User: The target is a DUF739 family protein from Oscillospiraceae: MNTRKLKGEIVSVFGTQAKFADVIGWHKNKVSKMICNKYKPDTDEVAKIVEVLDLSESKYTEIFLPQKSPNGDKTNHLHI
The starting binder is a nanobody: QVQLVETGGGLVQPGGSLRLSCAASGFTSNILLMGWARQVPGKGLEWVSYILSRGSINYQDSVKGRFTISRDNAKSTVYLQMNSLKPEDTAVYYCATYQRLEGNPRLKESWGQGTQVTVSS

The two are predicted to dock like this:
């Protein structure tokens, strides 16, 4: 997951992480942990993020389906 | 721009019911969120309930089981059925939308003028 692009989209769409947290119904700490790569959203949570941000297909791909990196955790993304 | 008109507020006794309506008019394309927030006297503004573009519904915990949000087929009007009303539900209720406008990545936030709900014996 590209957390920098996700943060950029959140700020672009809502202005703040706090406003996004209010709309998605998460505690602000959960959003912060996700943006800091300390929390990985599950498939249901990803679907809600896509709905709340109204992500285009290209932005969904850039955020959730990034290219493989040397750091192993990012290699677990599945293509759907 | 979108214009929001709330109706249905009033004075009601504890345990009573009210139904709020919010009609959206003007440019209503690409509304991604539509619902209700309230201003409780002496407290901040808080979300009560809303419907997202794909039909997902959210409720504040304090109103779950008592309030029901719904939307008409045209998606231009939302309703809030408020049952088992309590004095702590006394507030100004605002209709609100988030809307994507072409050429702007920031969602446009729009608010109605508010409708007073007073729950008192």
């Amino acid at each position: 997951m590209n957390t920098r692009k996700l943060k950029g989209e959140i700020v672009s769409v809502f202005g703040t992480q706090a406003k996004f947290a209010d709309v998605i119904g998460w505690h602000k700490n959960k959003v912060s942990k996700m943006i800091c790569n300390k929390y990985k959203p599950d498939t249901d949570e990803v679907a809600k993020i896509v709905e709340v941000l109204d992500l285009s297909e290209s932005k969904y791909t850039e955020i959730f389906l990034p290219q493989k990196s040397p750091n192993g955790d990012k290699t677990n993304h599945l293509h759907i | 721009q979108v214009q929001l008109v709330e109706t249905g507020g009033g004075l009601v006794q504890p345990g009573g019911s009210l139904r709020l309506s919010c009609a959206a008019s003007g440019f209503t394309s690409n509304i991604l969120l539509m619902g209700w927030a309230r201003q409780v006297p002496g407290k901040g503004l808080e979300w009560v309930s809303y419907i997202l573009s794909r039909g997902s519904i959210n409720y504040q915990d304090s109103v779950k089981g008592r309030f029901t949000i719904s939307r008409d087929n045209a998606k231009s009007t939302v309703y809030l059925q408020m049952n088992s009303l309590k004095p702590e539900d006394t507030a100004v209720y605002y209709c609100a939308t988030y809307q994507r406008l072409e050429g702007n990545p920031r969602l446009k936030e729009s608010w109605g003028q508010g409708t007073q709900v007073t729950v008192s014996s």
How does it sit on the target?

Reply: All structures and outcomes here are computed predictions, with nothing measured. Numbering is sequential along each chain and follows no antibody scheme.

In CDR3, R106 and L107 hydrogen-bond to the target's backbone from V11 to V13, Y98 rests on target F14 and V23, and R100 and E109 form salt bridges with target D54 and K19, respectively. CDR2 gathers around target E51, while its Y50 bonds to the backbone of target V23. Binder L32, L33 and W47 lie against target D54, V23 and D22, in that order. This design is our first template, meaning the best so far, on which each mutant is built.

User: What do Y98→I and E109→Y do?

Reply: The mutant scores below the template. Binder Y98 covers target F14 and V23, and binder E109 pairs with target K19. Neither replacement can be placed reliably, but isoleucine offers less surface and tyrosine lacks the charge, so either could contribute.

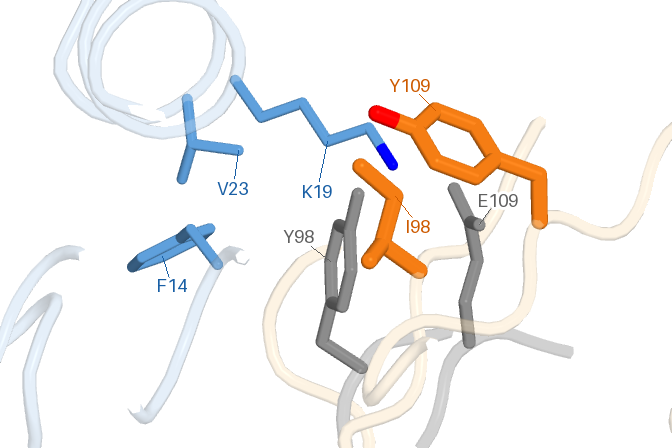
Y98→I and E109→Y, with old side chains gray, new ones orange, and target F14, K19 and V23 blue. Here and below, any dashes link polar atoms that lie close in one sampled model; the discussion ignores those that don't recur across predictions.

User: And R54→E with L107→D?

Reply: Predicted binding is greatly reduced. In the template, R54 lies against target E51, and L107 against target V13 and F14. The new pose is uncertain, but one acid would plausibly face a like charge and the other a hydrophobic patch.

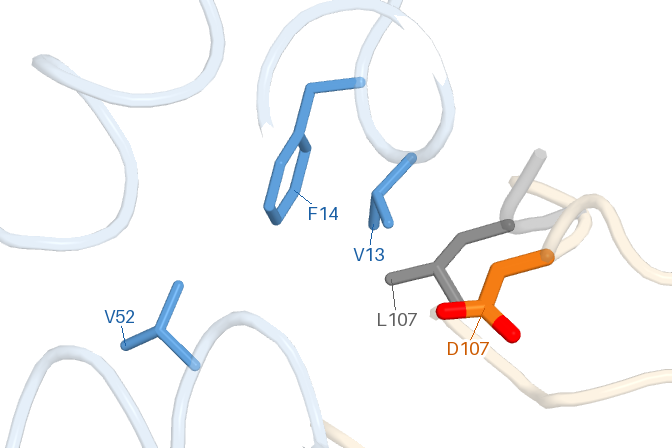
L107→D laid onto the template's pose, with target V13, F14 and V52.

User: What about Y50→F and S56→Y?

Reply: They are predicted to destabilize the complex severely. Phenylalanine lacks the hydroxyl that binder Y50 offers to the backbone of target V23, and tyrosine is much bulkier than the serine bonding to target E51. Without a dependable structure, both explanations remain inferences.

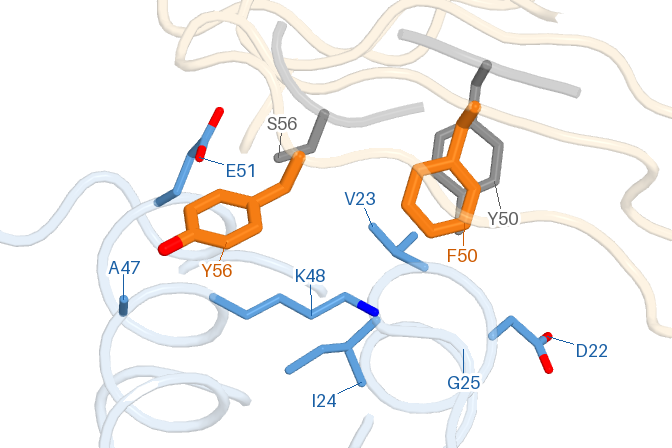
Y50→F and S56→Y near target V23, K48 and E51.

User: How do L32→H and P105→R fare?

Reply: This mutant scores far above the template and replaces it. Binder H32 keeps leucine's contact with target D54 and adds hydrogen bonds to the backbone of target E51 and V52. Where proline only grazes target S12 and V13, binder R105 forms a salt bridge with target E9, leans on V13 and bonds to the backbone of L53 and D54.

Nearby, binder R54 trades its backbone bond to target E51 for a salt bridge with target D54 and a bond to the L55 backbone. Binder L52 gains target V52, while binder R100 loses its bond to target L53. Tying two stretches of the target together probably helps, though neither substitution can be credited alone.

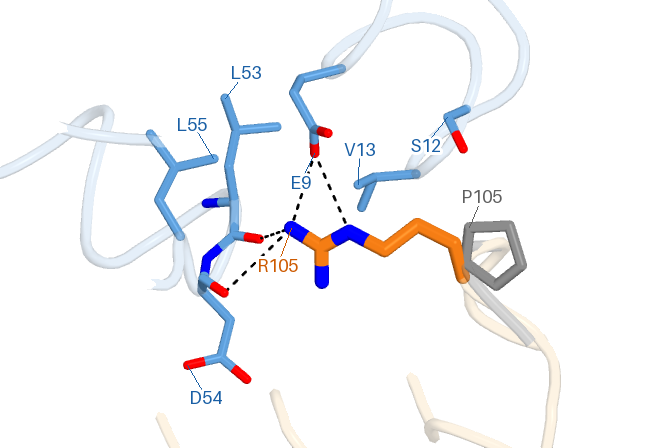
P105→R with target E9, V13, L53 and D54.

User: On that template, what do R54→K and L107→R give?

Reply: A steep drop in predicted binding. Binder K54 retains the salt bridge to target D54 but loses arginine's contacts with target E51 and L55. Binder R107 still lies on target V13 and F14, although its bond to V13 is no longer between backbones. The salt bridge from binder R100 also disappears, suggesting a disturbance that spreads.

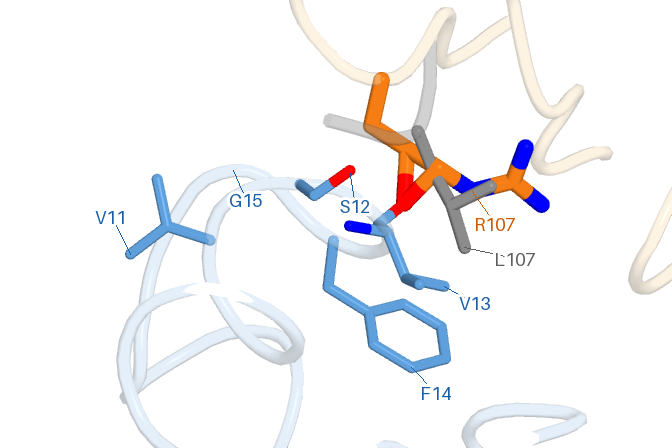
L107→R near target V13 and F14, with the old binder laid onto the new pose.

User: What happens with S56→N and N58→H?

Reply: Predicted binding is essentially unchanged, so the template stays. Binder N56 bonds to target E51, as serine does. Binder H58 exchanges asparagine's hydrogen bond to target K48 for packing, and also bonds to E51. Binder R54 loses its hold on target E51 and L55, so gains and losses may cancel.

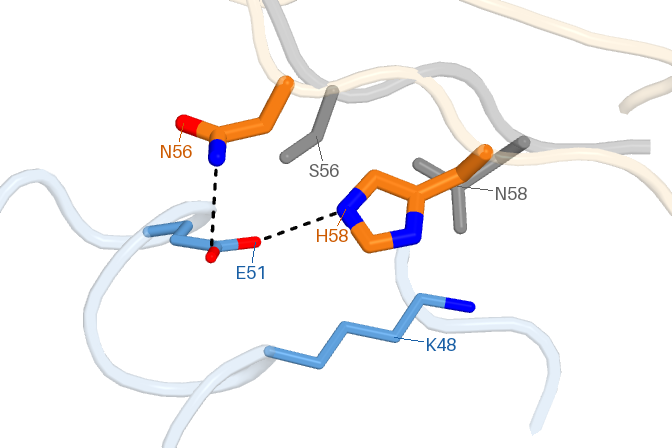
S56→N and N58→H beside target K48 and E51.

User: And H32→S with E109→Y?

Reply: The mutant underperforms badly in silico. Serine is probably too short to reproduce histidine's bonds to the backbone of target E51 and V52, and tyrosine cannot replace the salt bridge to target K19. The model gives no trustworthy arrangement to check this against.

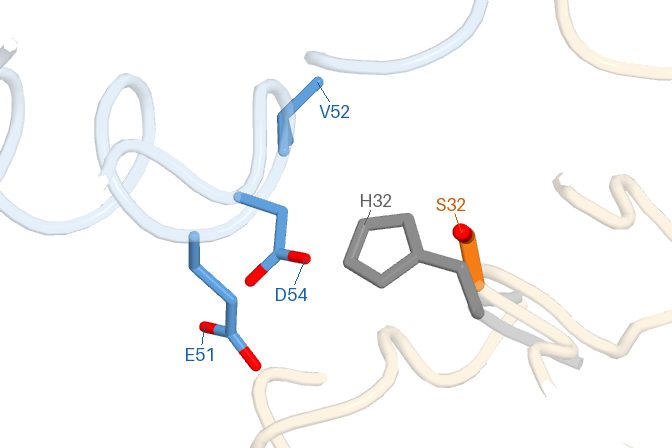
H32→S with target E51, V52 and D54.

User: What comes of Y50→I and S56→E?

Reply: They score far below the template. Their placement is unresolved, but isoleucine cannot supply tyrosine's bond to the backbone of target V23, and glutamate may repel target E51, with which serine forms hydrogen bonds.

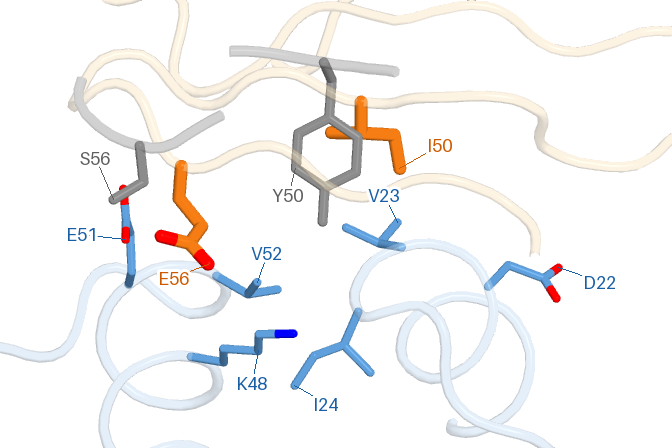
Y50→I and S56→E near target V23, K48 and E51.

User: How about N58→G and R100→Y?

Reply: Predicted binding falls sharply. The substitutions remove the amide that bonds to target K48 and the positive charge that pairs with target D54. Losing these polar links is a plausible cause, though the mutant's pose is uncertain.

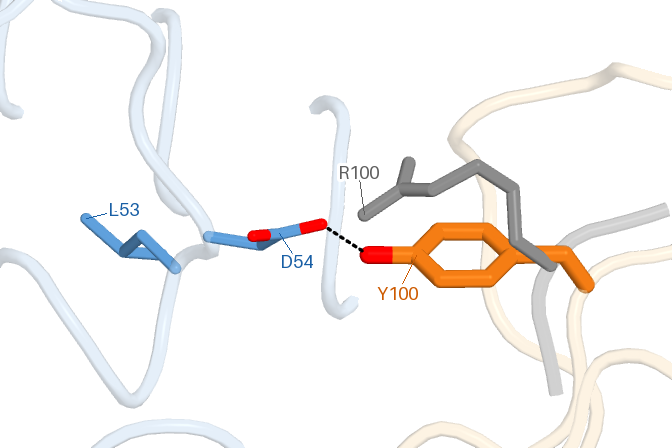
R100→Y beside target L53 and D54.

User: What of L52→H with L107→W?

Reply: The pair is predicted to destabilize the complex strongly. Binder L52 fits against target E51 and V52, and binder L107 against target V13 and F14. A polar ring and a very large one may suit these surfaces poorly, but neither can be located with confidence.

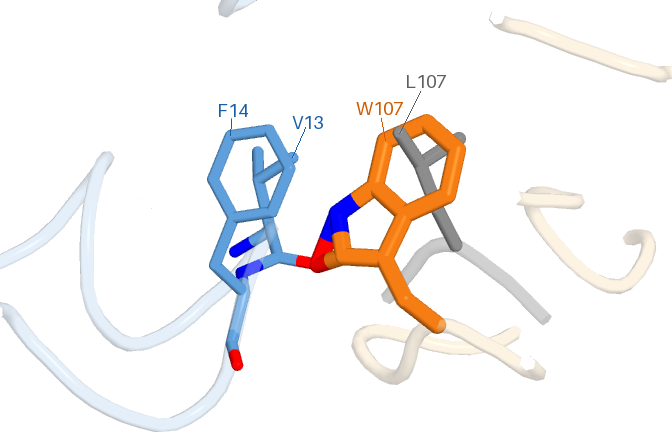
L107→W with target V13 and F14.

User: And L33→R with R106→F?

Reply: This mutant scores far lower than the template. Binder L33 only brushes target V23, whereas binder R106 bonds to the backbone of target V11 and S12, which a phenylalanine side chain cannot do. No reliable pose emerges, and a long charged residue at binder position 33 could also be costly.

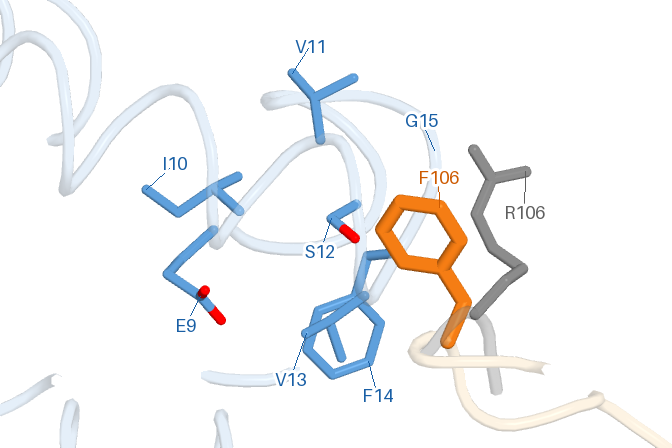
R106→F laid onto the template's pose, near target V11, S12, F14 and G15.

User: What do L33→Y and S56→F do?

Reply: They greatly reduce predicted binding. Phenylalanine drops the serine hydroxyl that bonds to target E51, and tyrosine may crowd the spot where leucine skims target V23. The new contacts are too uncertain to say more.

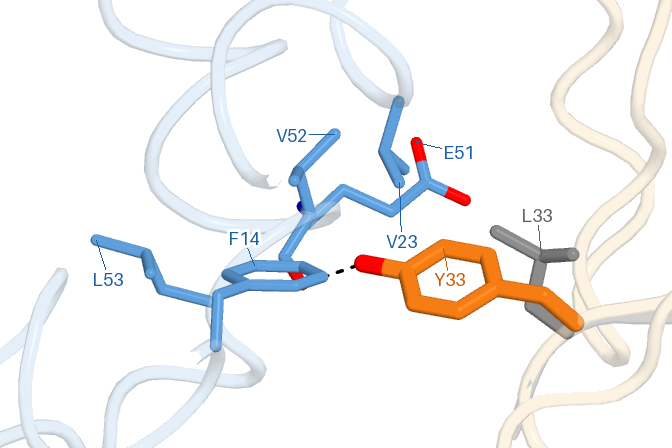
L33→Y among target F14, V23 and V52.

User: How does S56→Y do alongside L107→M?

Reply: The mutant underperforms by a wide margin in silico. Binder Y56 rests on target K48 and E51 without serine's hydrogen bonds. Binder M107 keeps leucine's contacts with target V13 but loses F14, and neighbouring R106 loses its bond to target V11. Both patches may therefore be weakened.

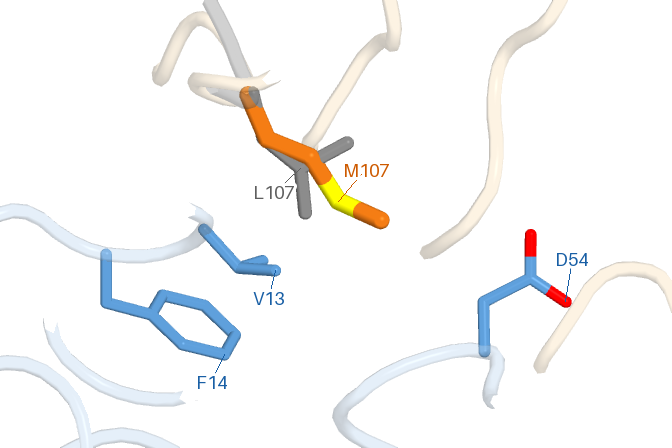
L107→M with target V13, F14 and D54.

User: What about L52→V and R54→Y?

Reply: Predicted binding is reduced. The shorter valine still meets target E51 but no longer reaches target V52. Binder Y54 merely grazes target E51, giving up arginine's links to target D54 and L55. Extra packing by binder L33 and N58 apparently does not compensate.

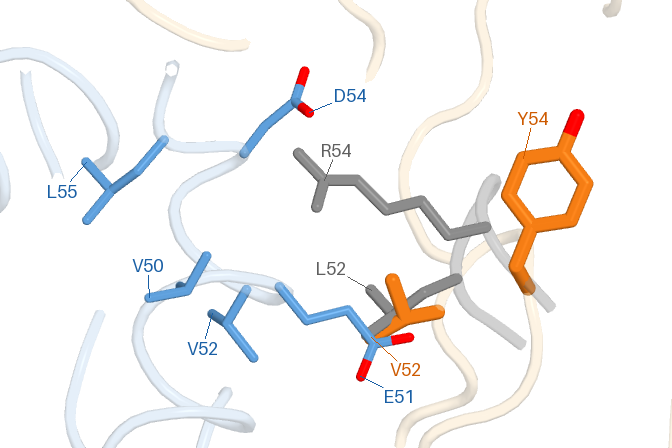
R54→Y and L52→V near target E51, V52, D54 and L55.

User: And N58→Y with E102→P?

Reply: Predicted binding is improved, and both substitutions enter the template. Binder Y58 lies against target K48 in place of asparagine's hydrogen bond, and an aromatic ring can suit lysine's long chain. Binder position 102 has no persistent target contact before or after, though proline might stiffen CDR3. Either could account for the gain.

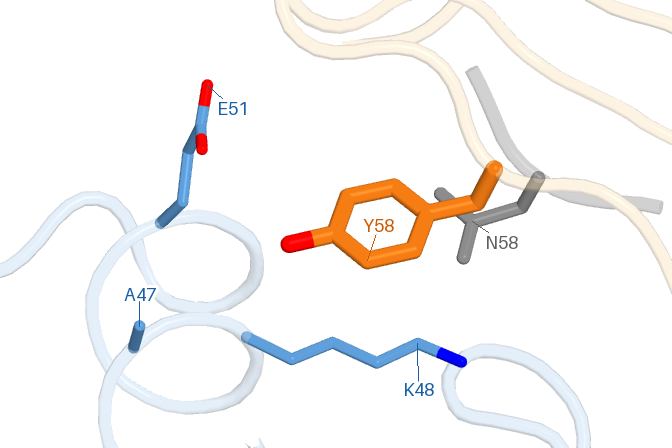
N58→Y beside target A47, K48 and E51.

User: What follows from L52→G and S56→L?

Reply: The mutant scores below the new template. Glycine gives up leucine's packing on target V52 and hardly reaches target E51. Binder L56 touches target A47, K48 and E51 but lacks serine's hydrogen bond. The CDR2 backbone gains bonds to target E51 while binder H32 loses one to target V52, and the exchange seems unfavorable overall.

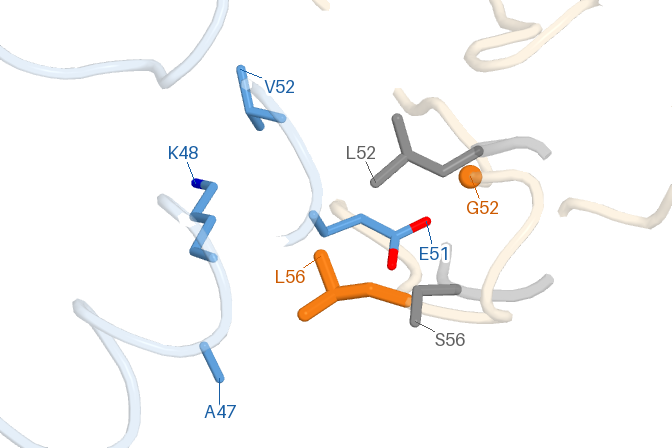
S56→L and L52→G with target A47, K48, E51 and V52.

User: Which design is best overall, and what does this target want?

Reply: The best carries L32→H, N58→Y, E102→P and P105→R. It scores far above the start, with a confidently predicted interface.

Its sequence is: QVQLVETGGGLVQPGGSLRLSCAASGFTSNIHLMGWARQVPGKGLEWVSYILSRGSIYYQDSVKGRFTISRDNAKSTVYLQMNSLKPEDTAVYYCATYQRLPGNRRLKESWGQGTQVTVSS

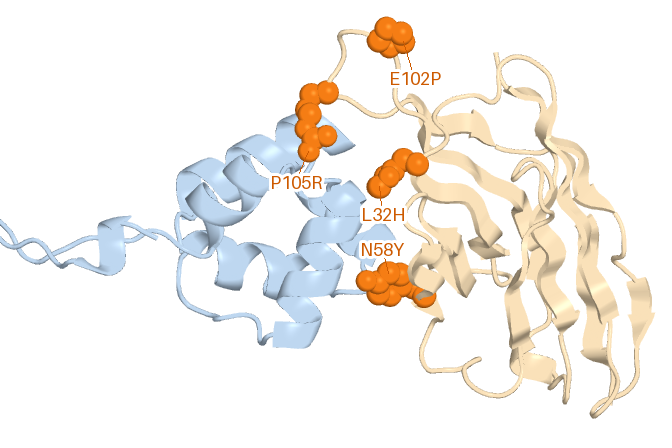
The final complex, with the target pale blue, the binder pale orange and the side chains that differ from the start as orange spheres.

The predictions favor a binder that hydrogen-bonds to the target's exposed backbone, here through H32, Y50, R105, R106 and the main chain of L107. They also favor matched charges: binder arginines at 54 and 100 for target D54, another at 105 for target E9, and glutamate at 109 for target K19.

For packing, they favor binder leucines at 52 and 107, against target V52 and the V13 and F14 patch, respectively. Aromatic W47, Y50 and Y98 surround target V23, and tyrosine at 58 appears to suit target K48. Binder position 56 seems to need a small, neutral hydrogen-bonding partner for target E51, such as serine or asparagine.

Because substitutions come in pairs, each single-position rule is an inference. With that caution, the predictions argue against bulky or acidic residues at binder position 56, larger ones at 33, replacing the leucines at 52 and 107, and trading salt bridges or bonds to the target's backbone for aromatic bulk.